Changing an antibody Fv against an SMI1/KNR4 family protein

The target was an SMI1/KNR4 family protein from Bacillales, possibly a single domain of it. Its site comprised a helical stretch and neighbouring loops and strands. All structures and binding outcomes here were predicted by computation, and none was measured.

Target sequence: MWKDYLSNISVECQFQNPVTKFELQSVEDNLHVKIPAKILELYKETNGVFGHYGISYIWSTEQMIRENLFARNLHNNMDNFLFISDAGNGDLFGYSFVDGMQQNECIYCWNHEDGRVKIISPSLEEFLKGWILGEISI

Starting Fv: VH: QVQLLQSGAELVRPGSSVKISCKASGYTFTVSPMHWVKQRPGQGLEWIGQINPESGETHYNGNFRDKATLTADKSSSTAYMHLSSLTSEDSAVYFCARTSMRYKGFAYWGQGTLVTVSA VL: DIQMTQSPASLSVSVGETVTITCRASENILGVVIWYQQKQGKSPQLLVYATSNLADGVPSRFSGSGSGTQYSLKINSLQSEDFGSYYCQHFVNKLFTFGAGTKLEIK

A model of the two together, with the target as the first chain:
């Protein structure tokens, strides 16, 4: 259970209603992607994961659509990713994608200052644990 | 520290051409596109187009397709806009602008270049 | 080719009043809207991004809202420094469009 896992990491995690079938289809239609299986599991429990002061640990479906459209329109080659969260400074976190398909389970960080990309976690679980606890440095 | 420094004002004759520059500093020039925006006196903002400085790829507002040509020089971190076949309608301030992923919009603007087309 | 219709074109208001500026799109734009303020003789400044997020240093009396085809910028308790022009912007497929602008005059 994603909610149980995340609540055990931090009691300050805020959850929303589960993603509806319509909301899920809207992501795939607007972004031309197949949603990663792990994100789909999380979305069946909550439409995003949030902290205090407007922090988004995982974007809602509406945020995911909007923020990926921003990235794809504002920078080069951003459809090689599906971004799922941000660092709050312009850096983006997400999966590597080719032709609308996830390439692996790793979470990448795209650096907004120079466009460099690096793996910051081997899985969504480890990413969320590290990010919520402030253990990921970027 | 991001700075976009544009070339100086131009006074030109109808039918001529002009090339204005936008020199970027404080960031990696090739990471984001450079945009150009027109504003005639007392009028609104009009997007002209953008250039990817890494590849040279451009996208234009259809109204400017036969008017503006965008280029970029990676070695000098400078973007250029060439305006051809000038008329009084081209008299305007021209801005270069760069997007910010933090603000998802044109967060950085040049100071503007006044182009005056006068007989 | 998404058209952005901004209204009103101009407005003369007193300090302390509340102002609402509207942008209407010809299609659903999914919250991809940015608002700019431009003071006389200056470059535009980004105020609001992604419909409702304020840029750093923008006073809390500014707010953005909207969904679908209709978006608004609201200024509560207008101050004298708020006069100038305001523009909405949308983008899609690497093409960018500004609204025609709203000139806000304070008497």
């Amino acid at each position: 259970m994603w909610k149980d896992y995340l609540s055990n990491i931090s009691v300050e995690c805020q959850f929303q209603n589960p993603v509806t079938k319509f909301e899920l289809q809207s992501v795939e239609d607007n972004l031309h992607v197949k949603i990663p299986a792990k994100i789909l599991e999380l979305y069946k429990e909550t439409n995003g994961v949030f902290g205090h002061y407007g922090i988004s640990y995982i974007w809602s479906t509406e945020q995911m659509i909007r923020e990926n459209l921003f990235a794809r329109n504002l920078h080069n080659n951003m459809d090689n990713f599906l971004f799922i969260s941000d660092a709050g400074n312009g850096d983006l976190f997400g999966y590597s994608f080719v032709d609308g398909m996830q390439q692996n389970e790793c979470i990448y960080c795209w650096n907004h200052e120079d466009g460099r990309v690096k793996i910051i976690s081997p899985s969504l679980e480890e990413f969320l644990k590290g990010w919520i606890l402030g253990e990921i440095s970027i | 520290q991001v700075q976009l420094l544009q070339s100086g004002a131009e006074l030109v004759r109808p039918g001529s051409s002009v090339k204005i520059s936008c020199k970027a500093s404080g960031y990696t020039f090739t990471v984001s596109p450079m945009h150009w925006v027109k504003q005639r006196p007392g009028q609104g903002l009009e997007w002209i187009g953008q250039i990817n400085p890494e590849s040279g790829e451009t996208h234009y507002n259809g109204n400017f397709r036969d008017k503006a040509t965008l280029t970029a020089d990676k070695s000098s971190s400078t973007a250029y806009m060439h305006l051809s076949s000038l008329t009084s309608e081209d008299s305007a301030v021209y801005f270069c602008a760069r997007t910010s992923m933090r603000y998802k919009g044109f967060a950085y603007w040049g100071q503007g270049t006044l182009v005056t087309v006068s007989a | 080719d998404i058209q952005m219709t901004q209204s009103p074109a101009s407005l003369s208001v007193s300090v302390g009043e509340t102002v609402t500026i509207t942008c209407r799109a010809s299609e659903n734009i999914l919250g991809v809207v940015i608002w700019y303020q431009q003071k006389q003789g200056k470059s535009p400044q980004l105020l609001v991004y992604a419909t409702s997020n304020l840029a750093d240093g923008v006073p809390s009396r500014f707010s953005g809202s909207g969904s679908g085809t209709q978006y608004s910028l609201k200024i509560n308790s207008l101050q004298s420094e708020d006069f100038g022009s305001y523009y909405c912007q949308h983008f899609v497929n690497k093409l960018f469009t500004f609204g025609a602008g709203t000139k806000l005059e304070i008497k």

Binder residues are marked HC (heavy chain) or LC (light chain), and unmarked residues belong to the target. Numbering runs sequentially along each chain, without an antibody scheme.

In the starting model, HC CDR3 and the LC loops gathered around Phe70, Asn73 and Leu74, while HC CDR1 and CDR2 reached His75, Asn76 and Asp114. Each step was made on the working design, meaning the best so far, and compared with it.

Owing to LC p.Ile34Tyr/p.Phe96Gly, the first step, the predicted complex weakened greatly. LC Ile34 in CDR1 had grazed Phe70, and LC Phe96 in CDR3 had rested against Leu74. The variant could not be placed reliably. Tyrosine may have crowded one spot, or glycine left a hollow at the other, but their effects could not be separated.

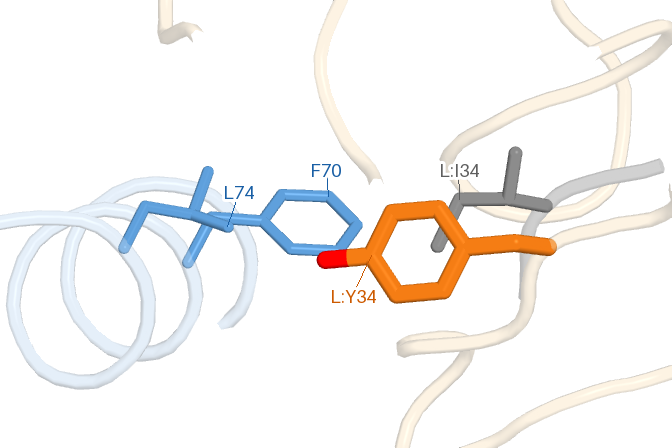
LC p.Ile34Tyr near Phe70 and Leu74, with the old side chain gray, the new one orange and target residues blue. In every panel, a dashed line is a polar contact in that particular model; some don't hold up in repeat predictions, and the text doesn't count them.

I'd call HC p.Ser32Phe neutral for predicted binding. This CDR1 position lay against His75 with either side chain, so the ring found no new partner. Elsewhere, HC Thr99 lost its hydrogen bond to the Leu74 backbone. The starting Fv remained the working design.

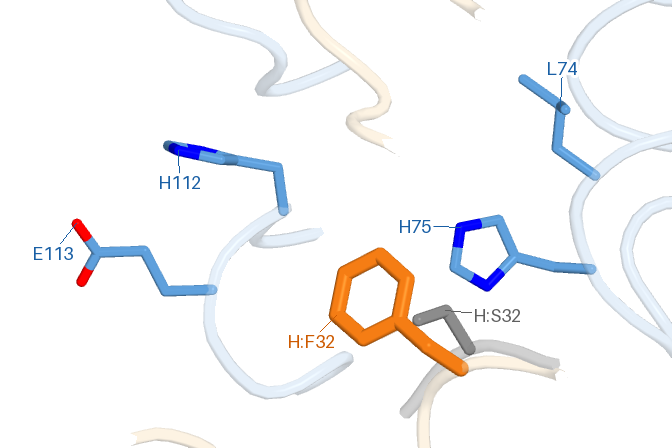
HC p.Ser32Phe with Leu74, His75, His112 and Glu113.

Following HC p.Val31His and LC p.Val33Leu, made together, the target was expected to be bound better. Both lay in CDR1 loops. HC Val31 had touched Asp114 and made a backbone hydrogen bond to His75. Histidine, with its polar ring, kept the first contact and traded that bond for one to the Asp114 backbone. LC Leu33 just brushed Phe70, where valine had lacked a steady contact. LC Leu30 also settled against Asn30 and Ile65, and HC Met101 exchanged Leu74 for Leu92. Neither change could be credited alone, and both were carried forward.

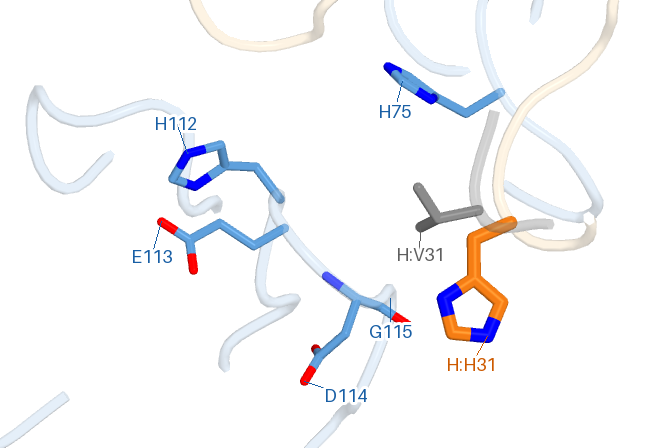
HC p.Val31His beside His75 and the His112 to Gly115 segment.

Benchmarked against that working design, HC p.Asn52Ser ranked higher for predicted binding. The CDR2 asparagine had both leaned on Asn76 and hydrogen-bonded to it, whereas serine kept only the bond. HC Met101 returned from Leu92 to Leu74, HC Arg102 reached Asn89, and HC Thr99 lost its bond to the Leu74 backbone. Perhaps the shorter polar side chain let CDR3 seat differently. The serine was kept.

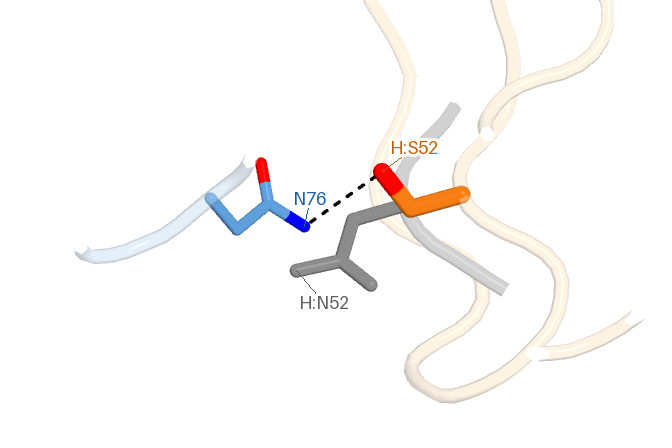
HC p.Asn52Ser next to Asn76.

The HC p.Ser100Asn variant was predicted to bind on par with the working design. This CDR3 serine had only skimmed Leu74, and asparagine held no lasting contact, so the position seemed to contribute little directly. LC Ala50 gained a contact with Arg66, but the change was not adopted.

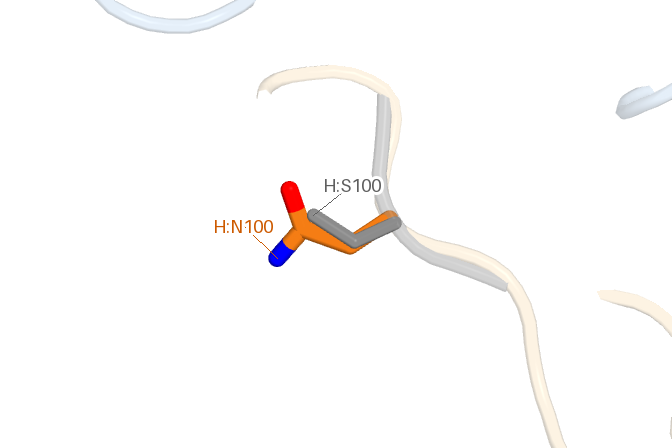
HC p.Ser100Asn, with no target residue near enough to draw.

With LC p.Leu30Ile, the modelled complex became much weaker. The CDR1 leucine had lain across Asn30, Ile65 and Leu69, whereas isoleucine met Phe70 instead. LC Val32 lost Leu69, and LC Ile34 and LC Ala50 lost Phe70. New contacts to Asp114, Gly115 and the Arg72 backbone evidently did not compensate. Isoleucine is similarly hydrophobic but branches closer to the backbone, so I suspected that shape mattered here.

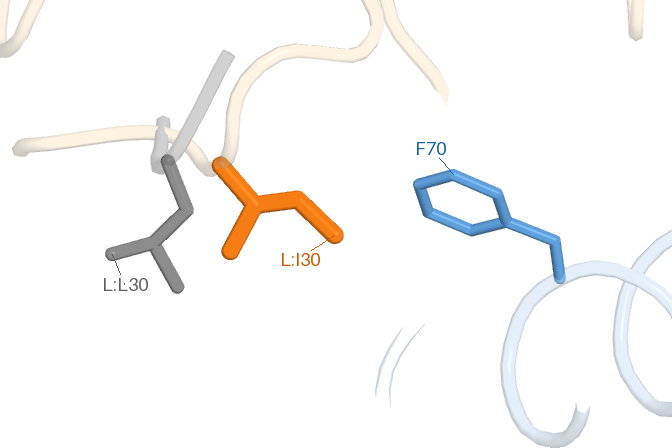
LC p.Leu30Ile near Phe70, with the old binder superposed on the new pose.

I judged LC p.Val32Asp a heavy loss for predicted binding. The valine, also in CDR1, had nestled against Leu69 and Phe70, and with aspartate no dependable pose emerged. Burying a carboxylate against those nonpolar side chains would probably cost too much, even with Arg66 nearby.

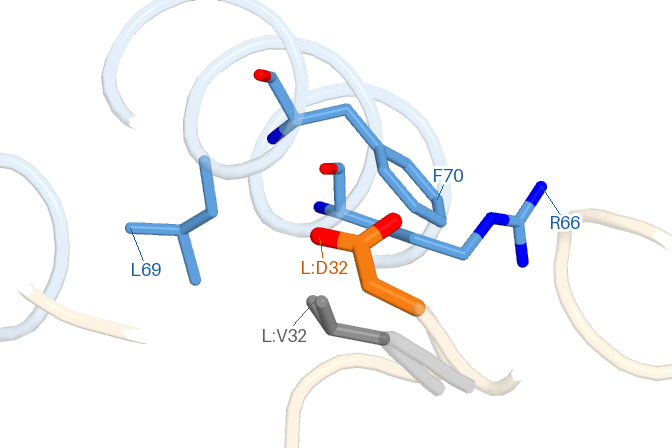
LC p.Val32Asp with Arg66, Leu69 and Phe70, the variant overlaid on the earlier design's pose.

After HC p.Arg102Ser, the target was expected to be held far less well. The CDR3 arginine had lain against Asn89, while serine hydrogen-bonded to that residue's backbone. HC Thr99 regained its bond to the Leu74 backbone, but HC Met101 lost its contact with Leu74. Apparently the added bonds could not replace the surface covered by a long side chain and its neighbour.

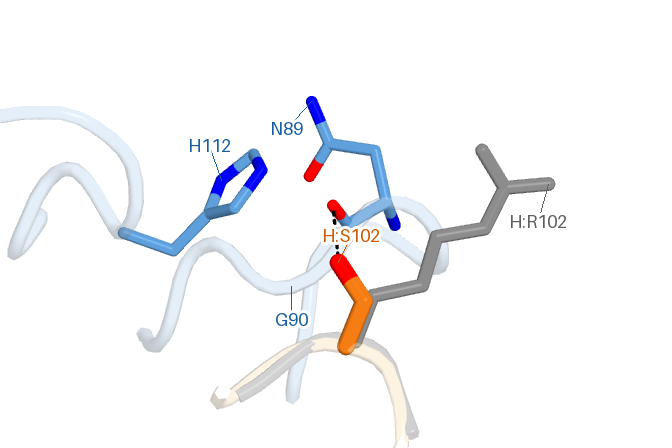
HC p.Arg102Ser with Asn89, Gly90 and His112.

Set against the working design, the reversion HC p.His31Val ranked about equally for predicted binding. Histidine by then only rested on Asp114. Valine touched Glu113 and Asp114 and restored the backbone bond to His75. Histidine stayed, though it looked dispensable in this background, hinting that LC Leu33 had mattered in the earlier pair.

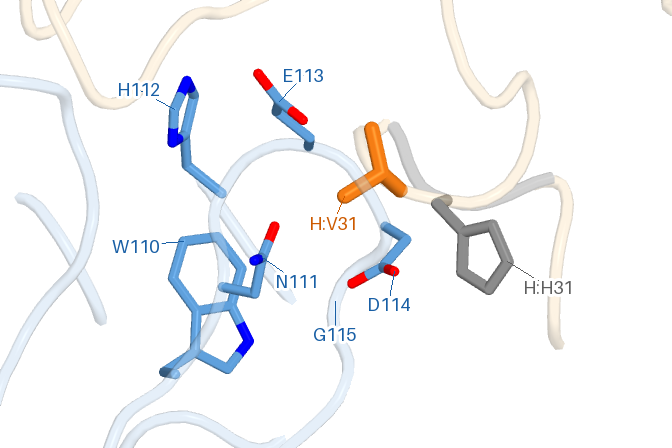
HC p.His31Val alongside the Trp110 to Gly115 segment.

The variant combining HC p.Lys104Asn and LC p.Lys94Trp was expected to bind far more weakly than the working design. Both lysines sat in CDR3 loops. HC Lys104 had formed a salt bridge with Glu67 and lain against Phe70. LC Lys94 had touched Asn73 and hydrogen-bonded to it, to Asn76 and to the His75 backbone. The variant yielded no trustworthy complex. Asparagine lacked the charge and tryptophan was bulky for so polar a spot, so either could have been responsible.

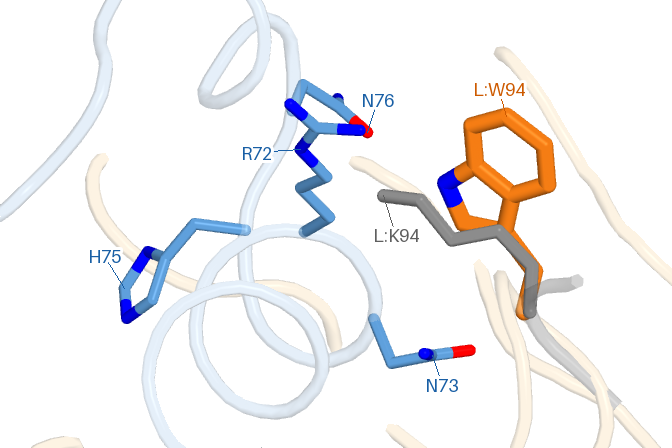
LC p.Lys94Trp with Arg72, Asn73, His75 and Asn76, the variant superposed on the earlier design's pose.

As a result of HC p.Pro33Tyr, the predicted complex weakened markedly. The CDR1 proline had hardly reached Leu74. Tyrosine covered Leu74, His75 and Asn76 and hydrogen-bonded to the last, and HC His31 gained a backbone bond to His75. However, LC Leu30 lost Ile65 and Leu69, and LC Lys94 no longer lay against Asn73. The large ring may have improved its own surroundings by tilting the light chain away.

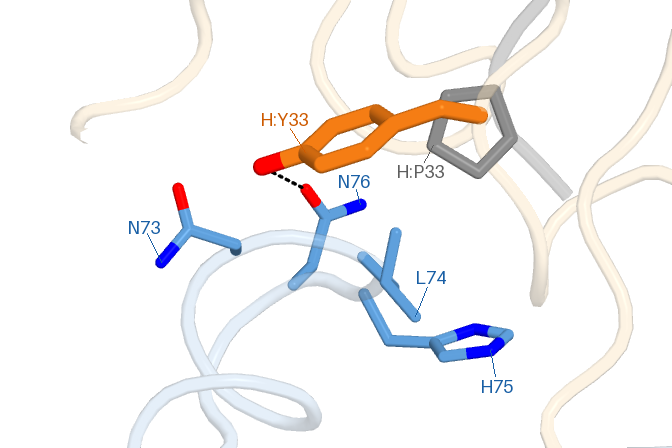
HC p.Pro33Tyr with Asn73, Leu74, His75 and Asn76.

I'd count HC p.Lys104Asp as a large setback for predicted binding. Lysine had offered a charged tip to Glu67 and an aliphatic stem to Phe70, and the aspartate variant could not be docked with confidence. Aspartate would probably repel Glu67 and, like the asparagine tried earlier, be too short to do either job.

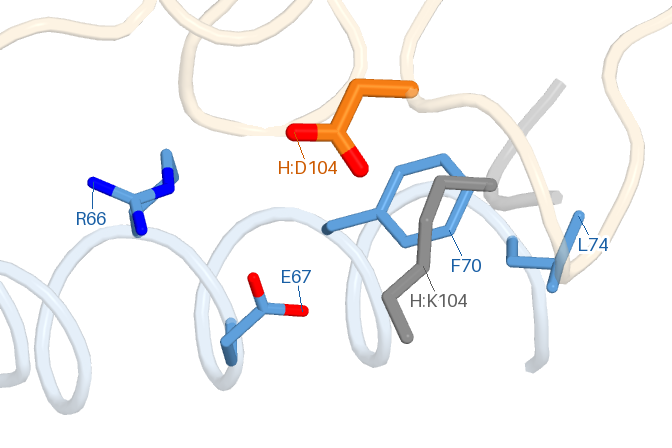
HC p.Lys104Asp with Arg66, Glu67, Phe70 and Leu74, the variant overlaid on the earlier design's pose.

Following HC p.Gly105Ala together with LC p.Leu95Ala, computed binding was far worse. Of these CDR3 residues, the glycine had been marginally in touch with Leu74, while the leucine and both alanines had no persistent target contact. HC Lys104 gained Leu74, but LC Leu30 lost Asn30, Ile65 and Leu69. Direct contacts at the changed positions did not explain this; either change might have altered a loop's shape.

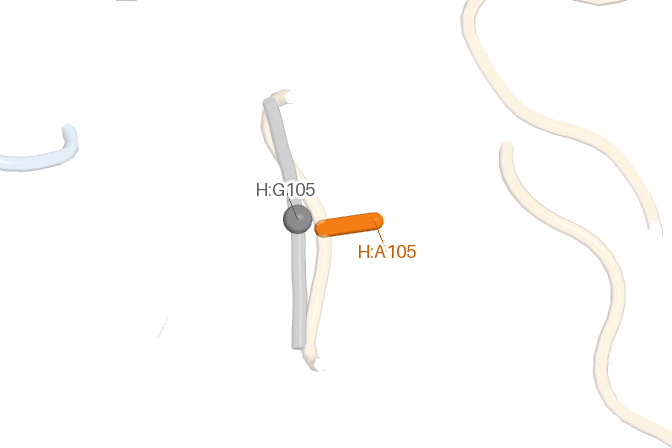
HC p.Gly105Ala, with no target residue within drawing range.

Compared with the working design, LC p.Phe91Leu ranked higher for predicted binding. The CDR3 phenylalanine had met Phe70, Asn73 and Leu74, and leucine kept the first two. HC Met101 added Gly90 and His112, and LC Ala50 reached Arg66. A smaller hydrophobic side chain plausibly let both chains settle closer, and the change was retained.

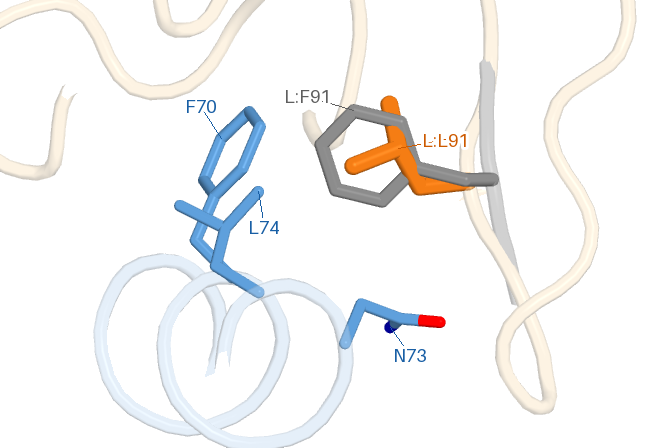
LC p.Phe91Leu with Phe70, Asn73 and Leu74.

That step gave the best design overall, carrying HC p.Val31His/p.Asn52Ser and LC p.Val33Leu/p.Phe91Leu. Its predicted binding was far better than the starting Fv's, and its interface was modelled with confidence.

Final Fv: VH: QVQLLQSGAELVRPGSSVKISCKASGYTFTHSPMHWVKQRPGQGLEWIGQISPESGETHYNGNFRDKATLTADKSSSTAYMHLSSLTSEDSAVYFCARTSMRYKGFAYWGQGTLVTVSA VL: DIQMTQSPASLSVSVGETVTITCRASENILGVLIWYQQKQGKSPQLLVYATSNLADGVPSRFSGSGSGTQYSLKINSLQSEDFGSYYCQHLVNKLFTFGAGTKLEIK

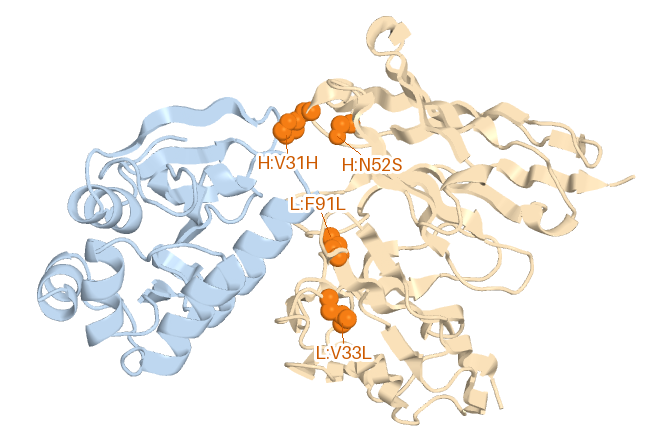
The final complex, with the target pale blue, the binder pale orange and side chains differing from the start as orange spheres.

For this target, the predictions favored well-fitted nonpolar side chains along the helical face: LC Leu30 on Ile65 and Leu69, LC Val32 on Leu69 and Phe70, and leucine over phenylalanine at LC 91. They favored a long positive residue at HC 104 for Glu67, arginine over serine at HC 102 by Asn89, and a small polar residue at HC 52. Though never tested alone, LC Phe96 covered Leu74, LC Lys94 and the adjacent backbone supplied hydrogen bonds around Asn73, and HC Met101 lay among Ala71, Leu74, Leu92 and Trp110. HC 31, 32 and 100 tolerated the alternatives tried. The models disfavored acids at LC 32 or HC 104, isoleucine at LC 30 and tyrosine at HC 33, and extra hydrogen bonds did not rescue variants that lost packing elsewhere.